User: The target is a substrate binding domain-containing protein from an unclassified Vibrio.

Target sequence: DFSSPRIDLIEDQFDVAFRMGDLDDAGFVARKLMTVDMVTLASPSYVQQYGMPKHPKELAEHRTLTGSVTRWSYRKAENPNDHADVVVKGNLRCKNGRALVMGAQHGNGIIRVPLSYCAEEVELGQLIKVMPDWEIPSVPFSAIFHRDRYQPKRLRTFIDFIKQKFEDS

Starting minibinder: MDYNFSPNPTIFVIYDPERGAYNMYLFDGDPEEEGPSEENLVFRLEFADPEDLELVGEILKEFVKQAQ

In silico complex, binder last:
């Protein structure tokens, strides 16, 4: 049968793979194409009523709107070795990112979402960043190659085009 | 560290010299827990021409949005 590669062999035979997240495997090399920046936000009215959290541990006592994951991890912007983890209440849980943004806009709680979900709302001041000294580590999106494999010109041309497309945001 | 992402899906690209074309496969699942299989295959796309590259780039950008 010559119709297509067998699916169970794809991991050994791919020319390039694309995935989110860090790569921890010495058999592969990664070339970052972009990062996803997460932000922690609330409406000004929420902050006026419930206060501005200053440390991630305080989030356990705040109202939060979450997806399926309730353990939130942070690092201090000035000192990356200074980490904090917190389990938030998840007062409302919803897998829909637009619904989380809408809920937060109406003062219902704090969210942690990709900035891309709500850049306009942040620019208009409808959502503001909370805990600005605490960052969420960004997540890379990368092209993945087998280490030590020859890359023919056609592959390099394809990869160069993809890199340029991500650079032309 | 906790990100609001789906399981860690992966796109693989393989050149097929008999067809003179690339095949792009998207698998939905954690490749470290569930290797690629027909059960978790979301789509397969063949592409060869330079004009196809623009569409492929848009697919990759959309993949990033959905993987967030």
């Amino acid at each position: 049968d010559f119709s297509s590669p067998r699916i169970d062999l794809i991991e050994d035979q791919f020319d390039v793979a694309f995935r989110m997240g860090d790569l921890d495997d010495a058999g592969f090399v990664a070339r970052k194409l972009m990062t996803v920046d997460m932000v922690t936000l609330a409406s000004p009215s929420y902050v006026q009523q419930y206060g501005m959290p200053k440390h991630p541990k305080e989030l356990a006592e705040h109202r939060t709107l979450t997806g399926s994951v309730t353990r939130w991890s942070y690092r201090k912007a000035e000192n990356p070795n200074d980490h904090a983890d917190v389990v938030v209440k998840g007062n409302l849980r919803c897998k829909n990112g637009r619904a989380l943004v809408m809920g937060a806009q109406h003062g219902n709680g704090i969210i942690r979402v990709p900035l891309s979900y709500c850049a306009e709302e942040v620019e208009l001041g409808q959502l503001i960043k909370v805990m600005p000294d605490w960052e969420i580590p960004s997540v890379p999106f990368s092209a993945i190659f087998h280490r030590d494999r020859y890359q023919p010109k056609r592959l390099r041309t394809f990869i160069d085009f993809i890199k340029q497309k991500f650079e032309d945001s | 560290m906790d990100y609001n992402f789906s399981p860690n899906p992966t796109i693989f690209v393989i050149y097929d010299p008999e067809r003179g074309a690339y095949n792009m496969y998207l698998f939905d699942g954690d490749p470290e827990e569930e290797g690629p299989s027909e059960e978790n295959l979301v789509f397969r796309l063949e592409f060869a021409d330079p004009e196809d590259l623009e569409l492929v780039g848009e697919i990759l950008k959309e993949f990033v949005k959905q993987a967030q």

All structures and binding changes here are computed predictions, not observations.

What happens with G35N, L53E and E58P in the binder? Gly35 grazes the target's Glu11, Leu53 packs on its Phe158 and Phe161, and Glu58 forms a salt bridge with its Lys165.

Expert: This variant is far inferior by the score, with no reliable pose, so the starting design remains the template. A charge against aromatic rings and a proline within a helix are both plausible causes.

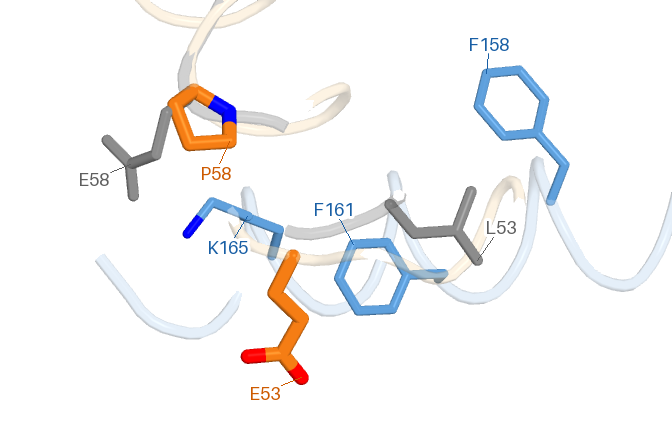
L53E and E58P overlaid on the earlier pose near Phe158, Phe161 and Lys165, with old side chains gray, new ones orange and target residues blue. Dashes in these pictures mark polar contacts in a single prediction; the text counts only contacts that most of the models share.

User: What about V56Y? Val56 rests against the target's Phe158.

Expert: It ties with the template, which stays. The binder sits differently, with Tyr56 against the target's Phe141, Ile162 and Phe166, apparently trading one hydrophobic contact for another.

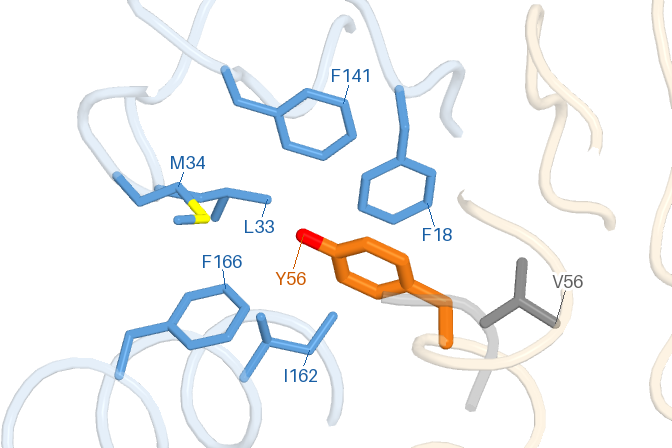
V56Y near target Phe141, Ile162 and Phe166, with the old binder overlaid on the new pose.

User: And I14L with G57Y? Ile14 packs on the target's Ile10, Gln13 and Phe14, while Gly57 only brushes its Ile162 and Lys165.

Expert: The pair outperforms in silico and becomes the template. The pose shifts, and Leu14 also reaches the target's Pro5. Tyr57 lies against the target's Lys165 and Phe166, hydrogen bonding to the Lys165 backbone and Ser169, though binder Glu58 loses its salt bridge. Filling the space beside a helical glycine probably helps, but neither change is tested alone.

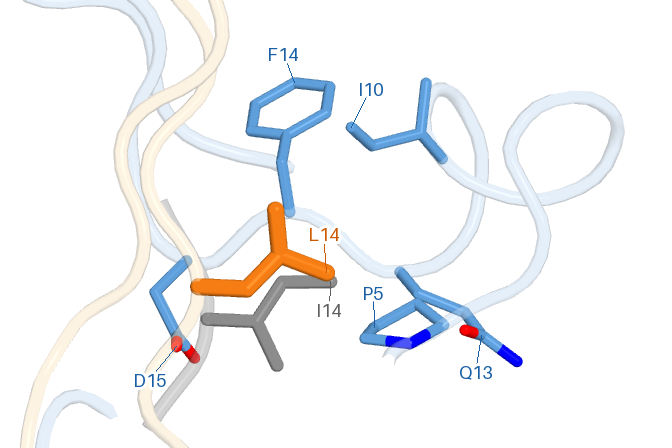
I14L with target Pro5, Ile10, Gln13 and Phe14.

User: How do V13I, L60R and Q66E fare? Val13 pairs its backbone with the target's Asp15 and Val16, Leu60 sits among its Phe18, Phe141, Ile162 and Phe166, and Gln66 has no stable contact.

Expert: They underperform badly in silico and are dropped. No dependable pose emerges. Burying arginine in that hydrophobic cluster is the likeliest problem, although the other changes may contribute.

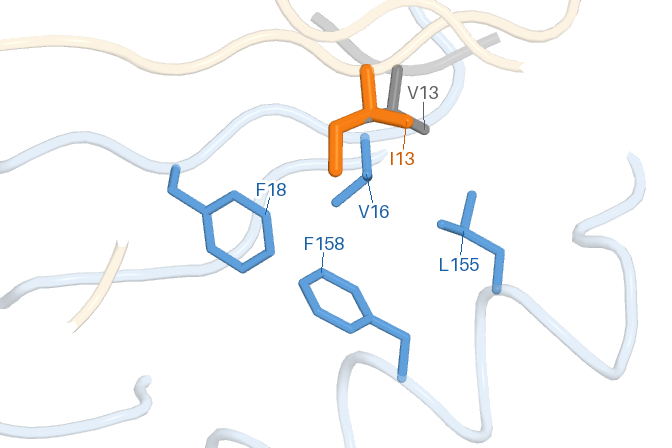
V13I with target Val16, Phe18, Leu155 and Phe158.

User: What of Y25W, E54D and Q68R? Tyr25 touches the target's Ile10, Glu54 its Phe161 and Lys165, and Gln68 its Val36 and Pro114.

Expert: The variant is inferior by the score, so the template stands. Trp25 adds the target's Pro5, and Arg68 exchanges Val36 for Val139 and Tyr117. Asp54 keeps the salt bridge to Lys165 but leaves Phe161. That lost packing, along with binder Leu14 and Pro36 leaving the target's Ile10, may outweigh the gains.

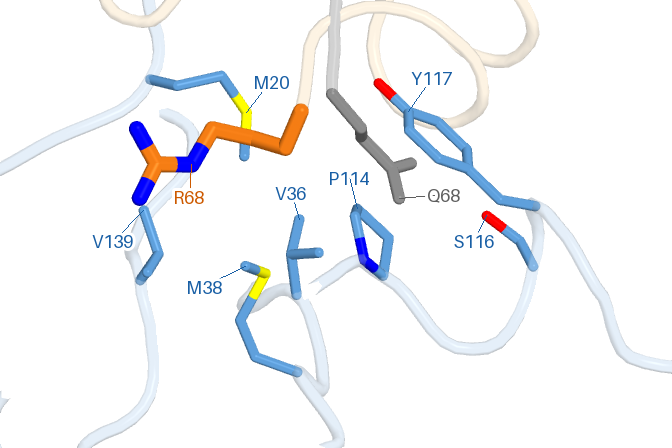
Q68R with target Val36, Pro114, Tyr117 and Val139.

User: Next is F47Y, where the strand residue Phe47 packs on the target's Phe158.

Expert: It underperforms in silico and is discarded. Tyr47 makes no lasting target contact, and binder Ile11 stops packing on the target's Phe18. The hydroxyl may suit these nonpolar surroundings poorly.

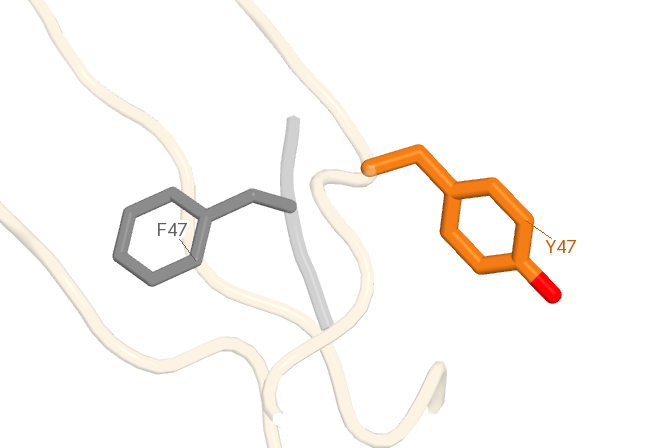
F47Y with the old binder overlaid on the new pose and no target residue near enough to draw.

User: And P9M? Pro9, in a loop, skims the target's Phe18 and Arg19.

Expert: The score is essentially unchanged, as is the template. Met9 also just skims those residues, so its length seems to buy nothing.

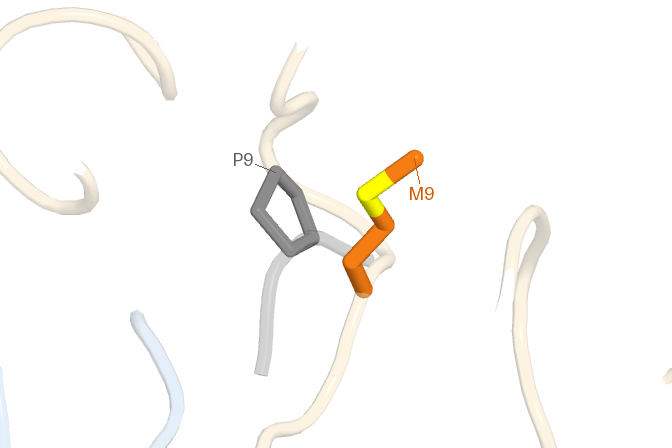
P9M, with no target residue within drawing range.

User: What does A67V do? Ala67 is in faint contact with the target's Met20.

Expert: It comes out level in silico and is not kept. Val67 does pack on Met20, but this contact near the binder's end appears to matter little.

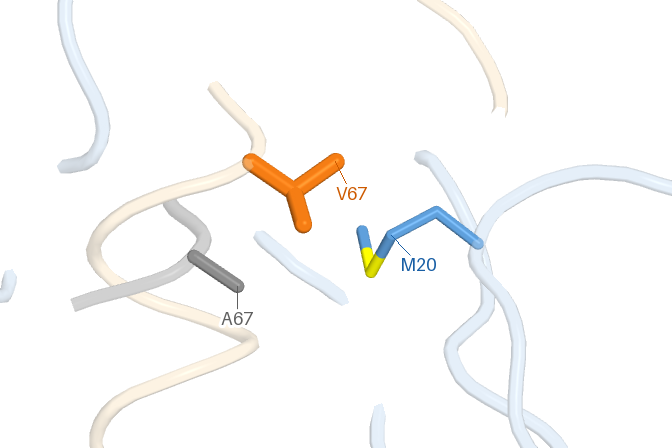
A67V beside target Met20.

User: How about D2E? Asp2 grazes the target's Lys95.

Expert: By the score it is comparable, and the template holds. Glu2 finds no consistent partner, suggesting there was little to lose.

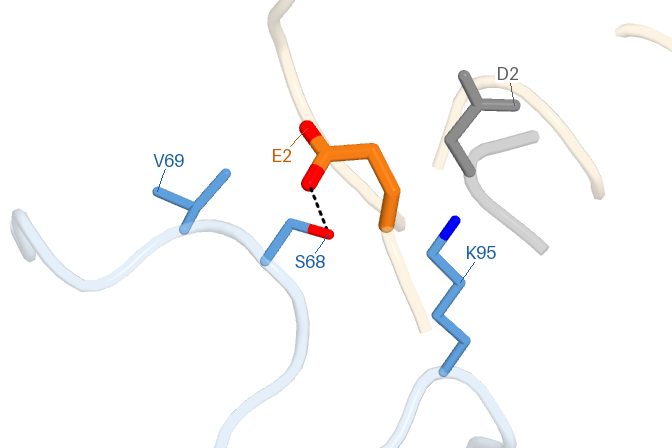
D2E with target Ser68, Val69 and Lys95.

User: What about P9A, at the proline that skims the target's Phe18 and Arg19?

Expert: This variant is superior by the score and is the new template. Ala9 itself still makes little contact. However, binder Asn4 gains a backbone hydrogen bond with the target's Lys95, and Asp2 one with its Asn96. The loop may settle more easily, but methionine also removes the proline without benefit, so alanine's small size may matter.

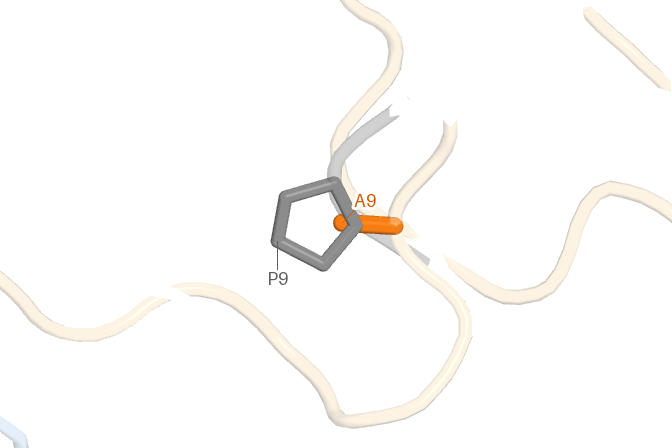
P9A, with no target residue close enough to show.

User: And Y22F, P31V and E32Q? Tyr22 hydrogen bonds to the backbone of the target's Arg154 and Leu155, Pro31 brushes its Glu11, and Glu32 has no regular partner.

Expert: In silico they match the template, which is retained. Phe22 replaces those hydrogen bonds with packing on the target's Arg154, Leu155 and Phe158. Val31 stays marginal, and Gln32 hydrogen bonds to the target's Arg19 as binder Asn8 lets go of it. These exchanges may cancel out.

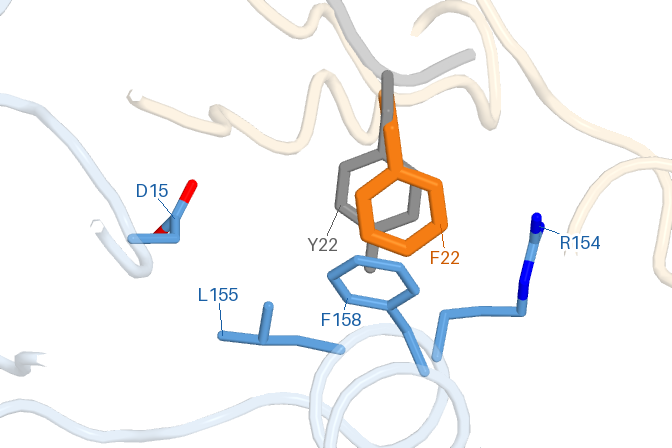
Y22F with target Arg154, Leu155 and Phe158.

User: What happens with D2E, L14I and L53W? Asp2 now bonds to the target's Asn96, Leu14 touches its Ile10, Gln13 and Phe14, and Leu53 its Phe158 and Phe161.

Expert: The result is about even by the score, so nothing carries forward. Glu2 loses its bond and Ile14 leaves Ile10, while Trp53 keeps both phenylalanines and adds the target's Thr157. Position 53 seems to tolerate a larger hydrophobic group.

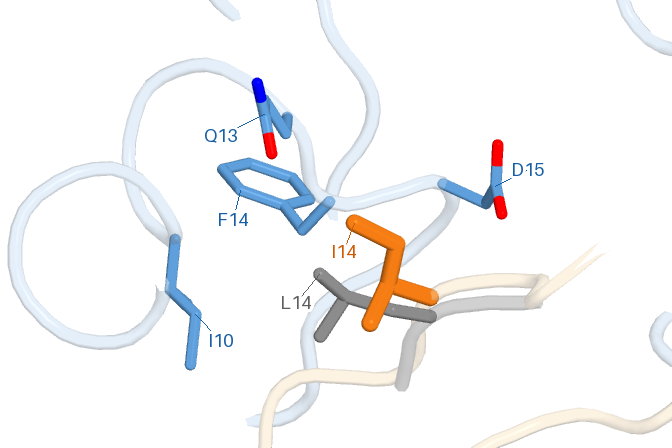
L14I with target Ile10, Gln13 and Phe14.

User: And Q66N? Gln66 now lightly touches the target's Tyr117.

Expert: It makes no real difference in silico, and the template stays. The shorter Asn66 loses that touch, which probably contributes little.

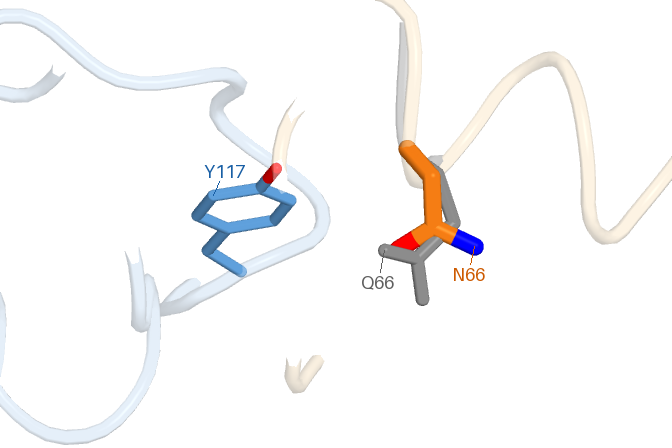
Q66N near target Tyr117.

User: How about N4D, N8L and V64M? Asn4 hydrogen bonds with the target's Lys95, Gly97 and Tyr117, Asn8 with its Arg19, and Val64 packs on its Met20, Met34 and Phe141.

Expert: This combination is inferior by the score and is set aside. Asp4 only packs on Lys95, Leu8 gives up the Arg19 bond, and Met64 swaps Met20 for the target's Val36. Losing the hydrogen bonds at position 4 is a plausible cause, since aspartate lacks asparagine's side-chain donor.

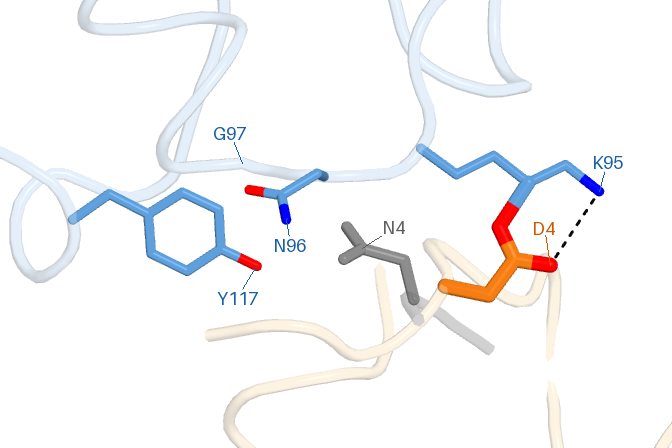
N4D with target Lys95, Asn96, Gly97 and Tyr117.

User: What of S6G, N8T and E38L? Ser6 has no persistent contact, Asn8 bonds to the target's Arg19, and Glu38 lies against its Ile7.

Expert: The variant outperforms in silico and takes over as the template. Gly6 grazes the target's Ser68 and Lys95, Thr8 only brushes Arg19, and Leu38 packs on Ile7. Binder Asp30 gains a hydrogen bond to Ser68 and a salt bridge to Lys95. Leucine likely suits Ile7 better than a charged side chain, and glycine may help the loop fit, but their effects cannot be separated.

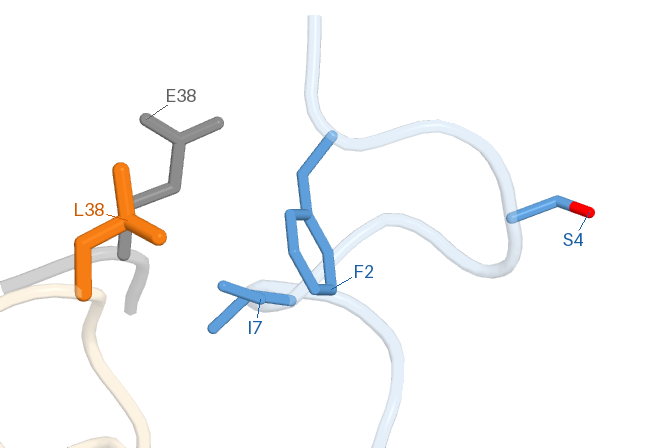
E38L with target Phe2, Ser4 and Ile7.

User: And F12Y with P36I? Phe12 packs on the target's Ile10, Glu11, Phe14 and Ala17, and Pro36 on its Glu11.

Expert: They underperform in silico, leaving the template in place. The pose shifts, with Tyr12 moving to the target's Pro5 and Ile7, and Ile36 to its Arg6, Ile7 and Ile10. Binder Asp30 loses its bonds to Ser68 and Lys95. The hydroxyl may not fit where Phe12 sat, though Ile36 could also drive the shift.

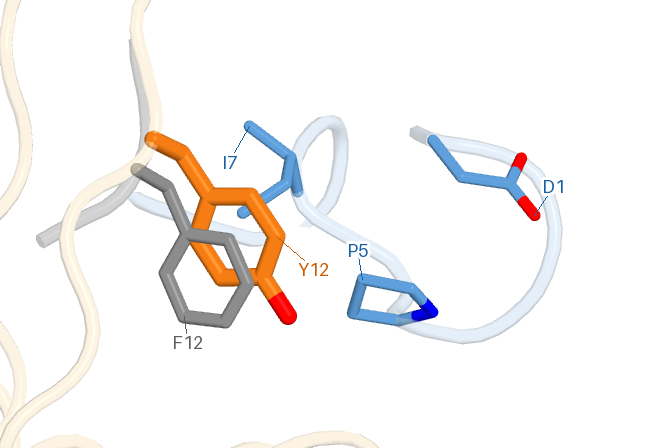
F12Y near target Pro5 and Ile7, with the old binder overlaid on the new pose.

User: What about T8W and F27V? Thr8 brushes the target's Arg19, and Phe27 covers its Ile7 and Ile10.

Expert: By the score this pair is inferior, and it is not adopted. Trp8 packs on Arg19, but Val27 reaches only Ile7, and binder Asp30 again loses its bonds. Valine is probably too small to span both isoleucines.

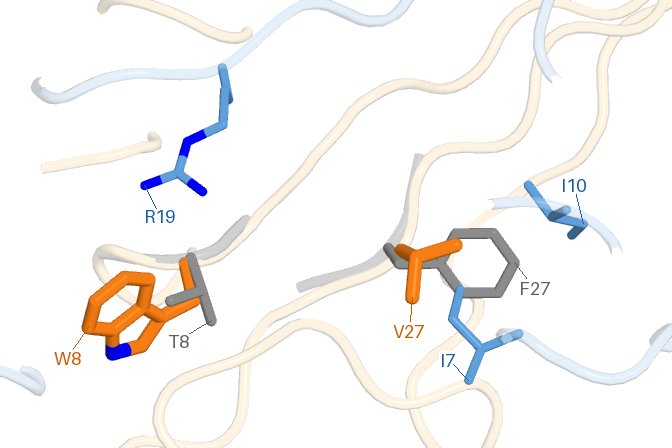
F27V and T8W with target Ile7, Ile10 and Arg19.

User: Which design is best overall?

Expert: The template carrying S6G, N8T, P9A, I14L, E38L and G57Y. It is far superior to the start by the score, and its interface is predicted with confidence.

Final sequence: MDYNFGPTATIFVLYDPERGAYNMYLFDGDPEEEGPSLENLVFRLEFADPEDLELVYEILKEFVKQAQ

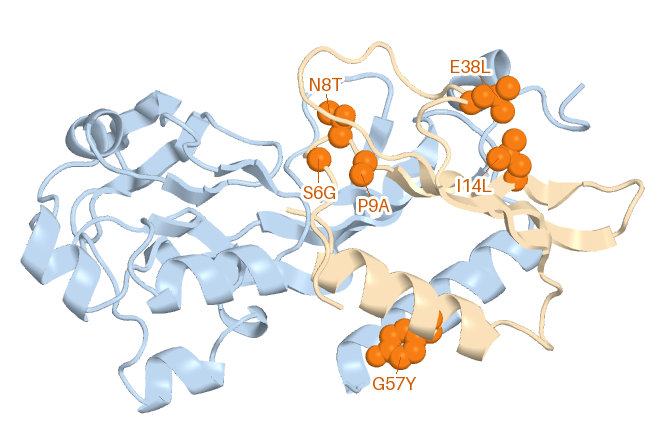
The final complex, with the target pale blue, the binder pale orange and the changed side chains as orange spheres.

User: What does this target want from a binder?

Expert: The predictions favor a strand, through binder Ile11 and Val13, that pairs with the target's backbone at Asp15, Val16 and Phe18. Beside it, binder Phe12, Leu14, Tyr25, Phe27 and Leu38 supply hydrophobic cover for the target's Ile7, Ile10 and Phe14.

They also favor nonpolar side chains at binder positions 47, 53, 56, 60, 63 and 64, facing the target's Phe141, Phe158, Phe161, Ile162 and Phe166, with Tyr57 and Glu54 meeting its Lys165. Around the target's Lys95, they favor polar partners such as binder Asn4 and Asp30, with small residues at loop positions 6 and 9.

Alone, a hydroxyl on binder Phe47 is predicted to hurt. Combined changes also caution against charges at 53 or 60, proline at 58, tyrosine at 12, aspartate at 4 and a small side chain at 27.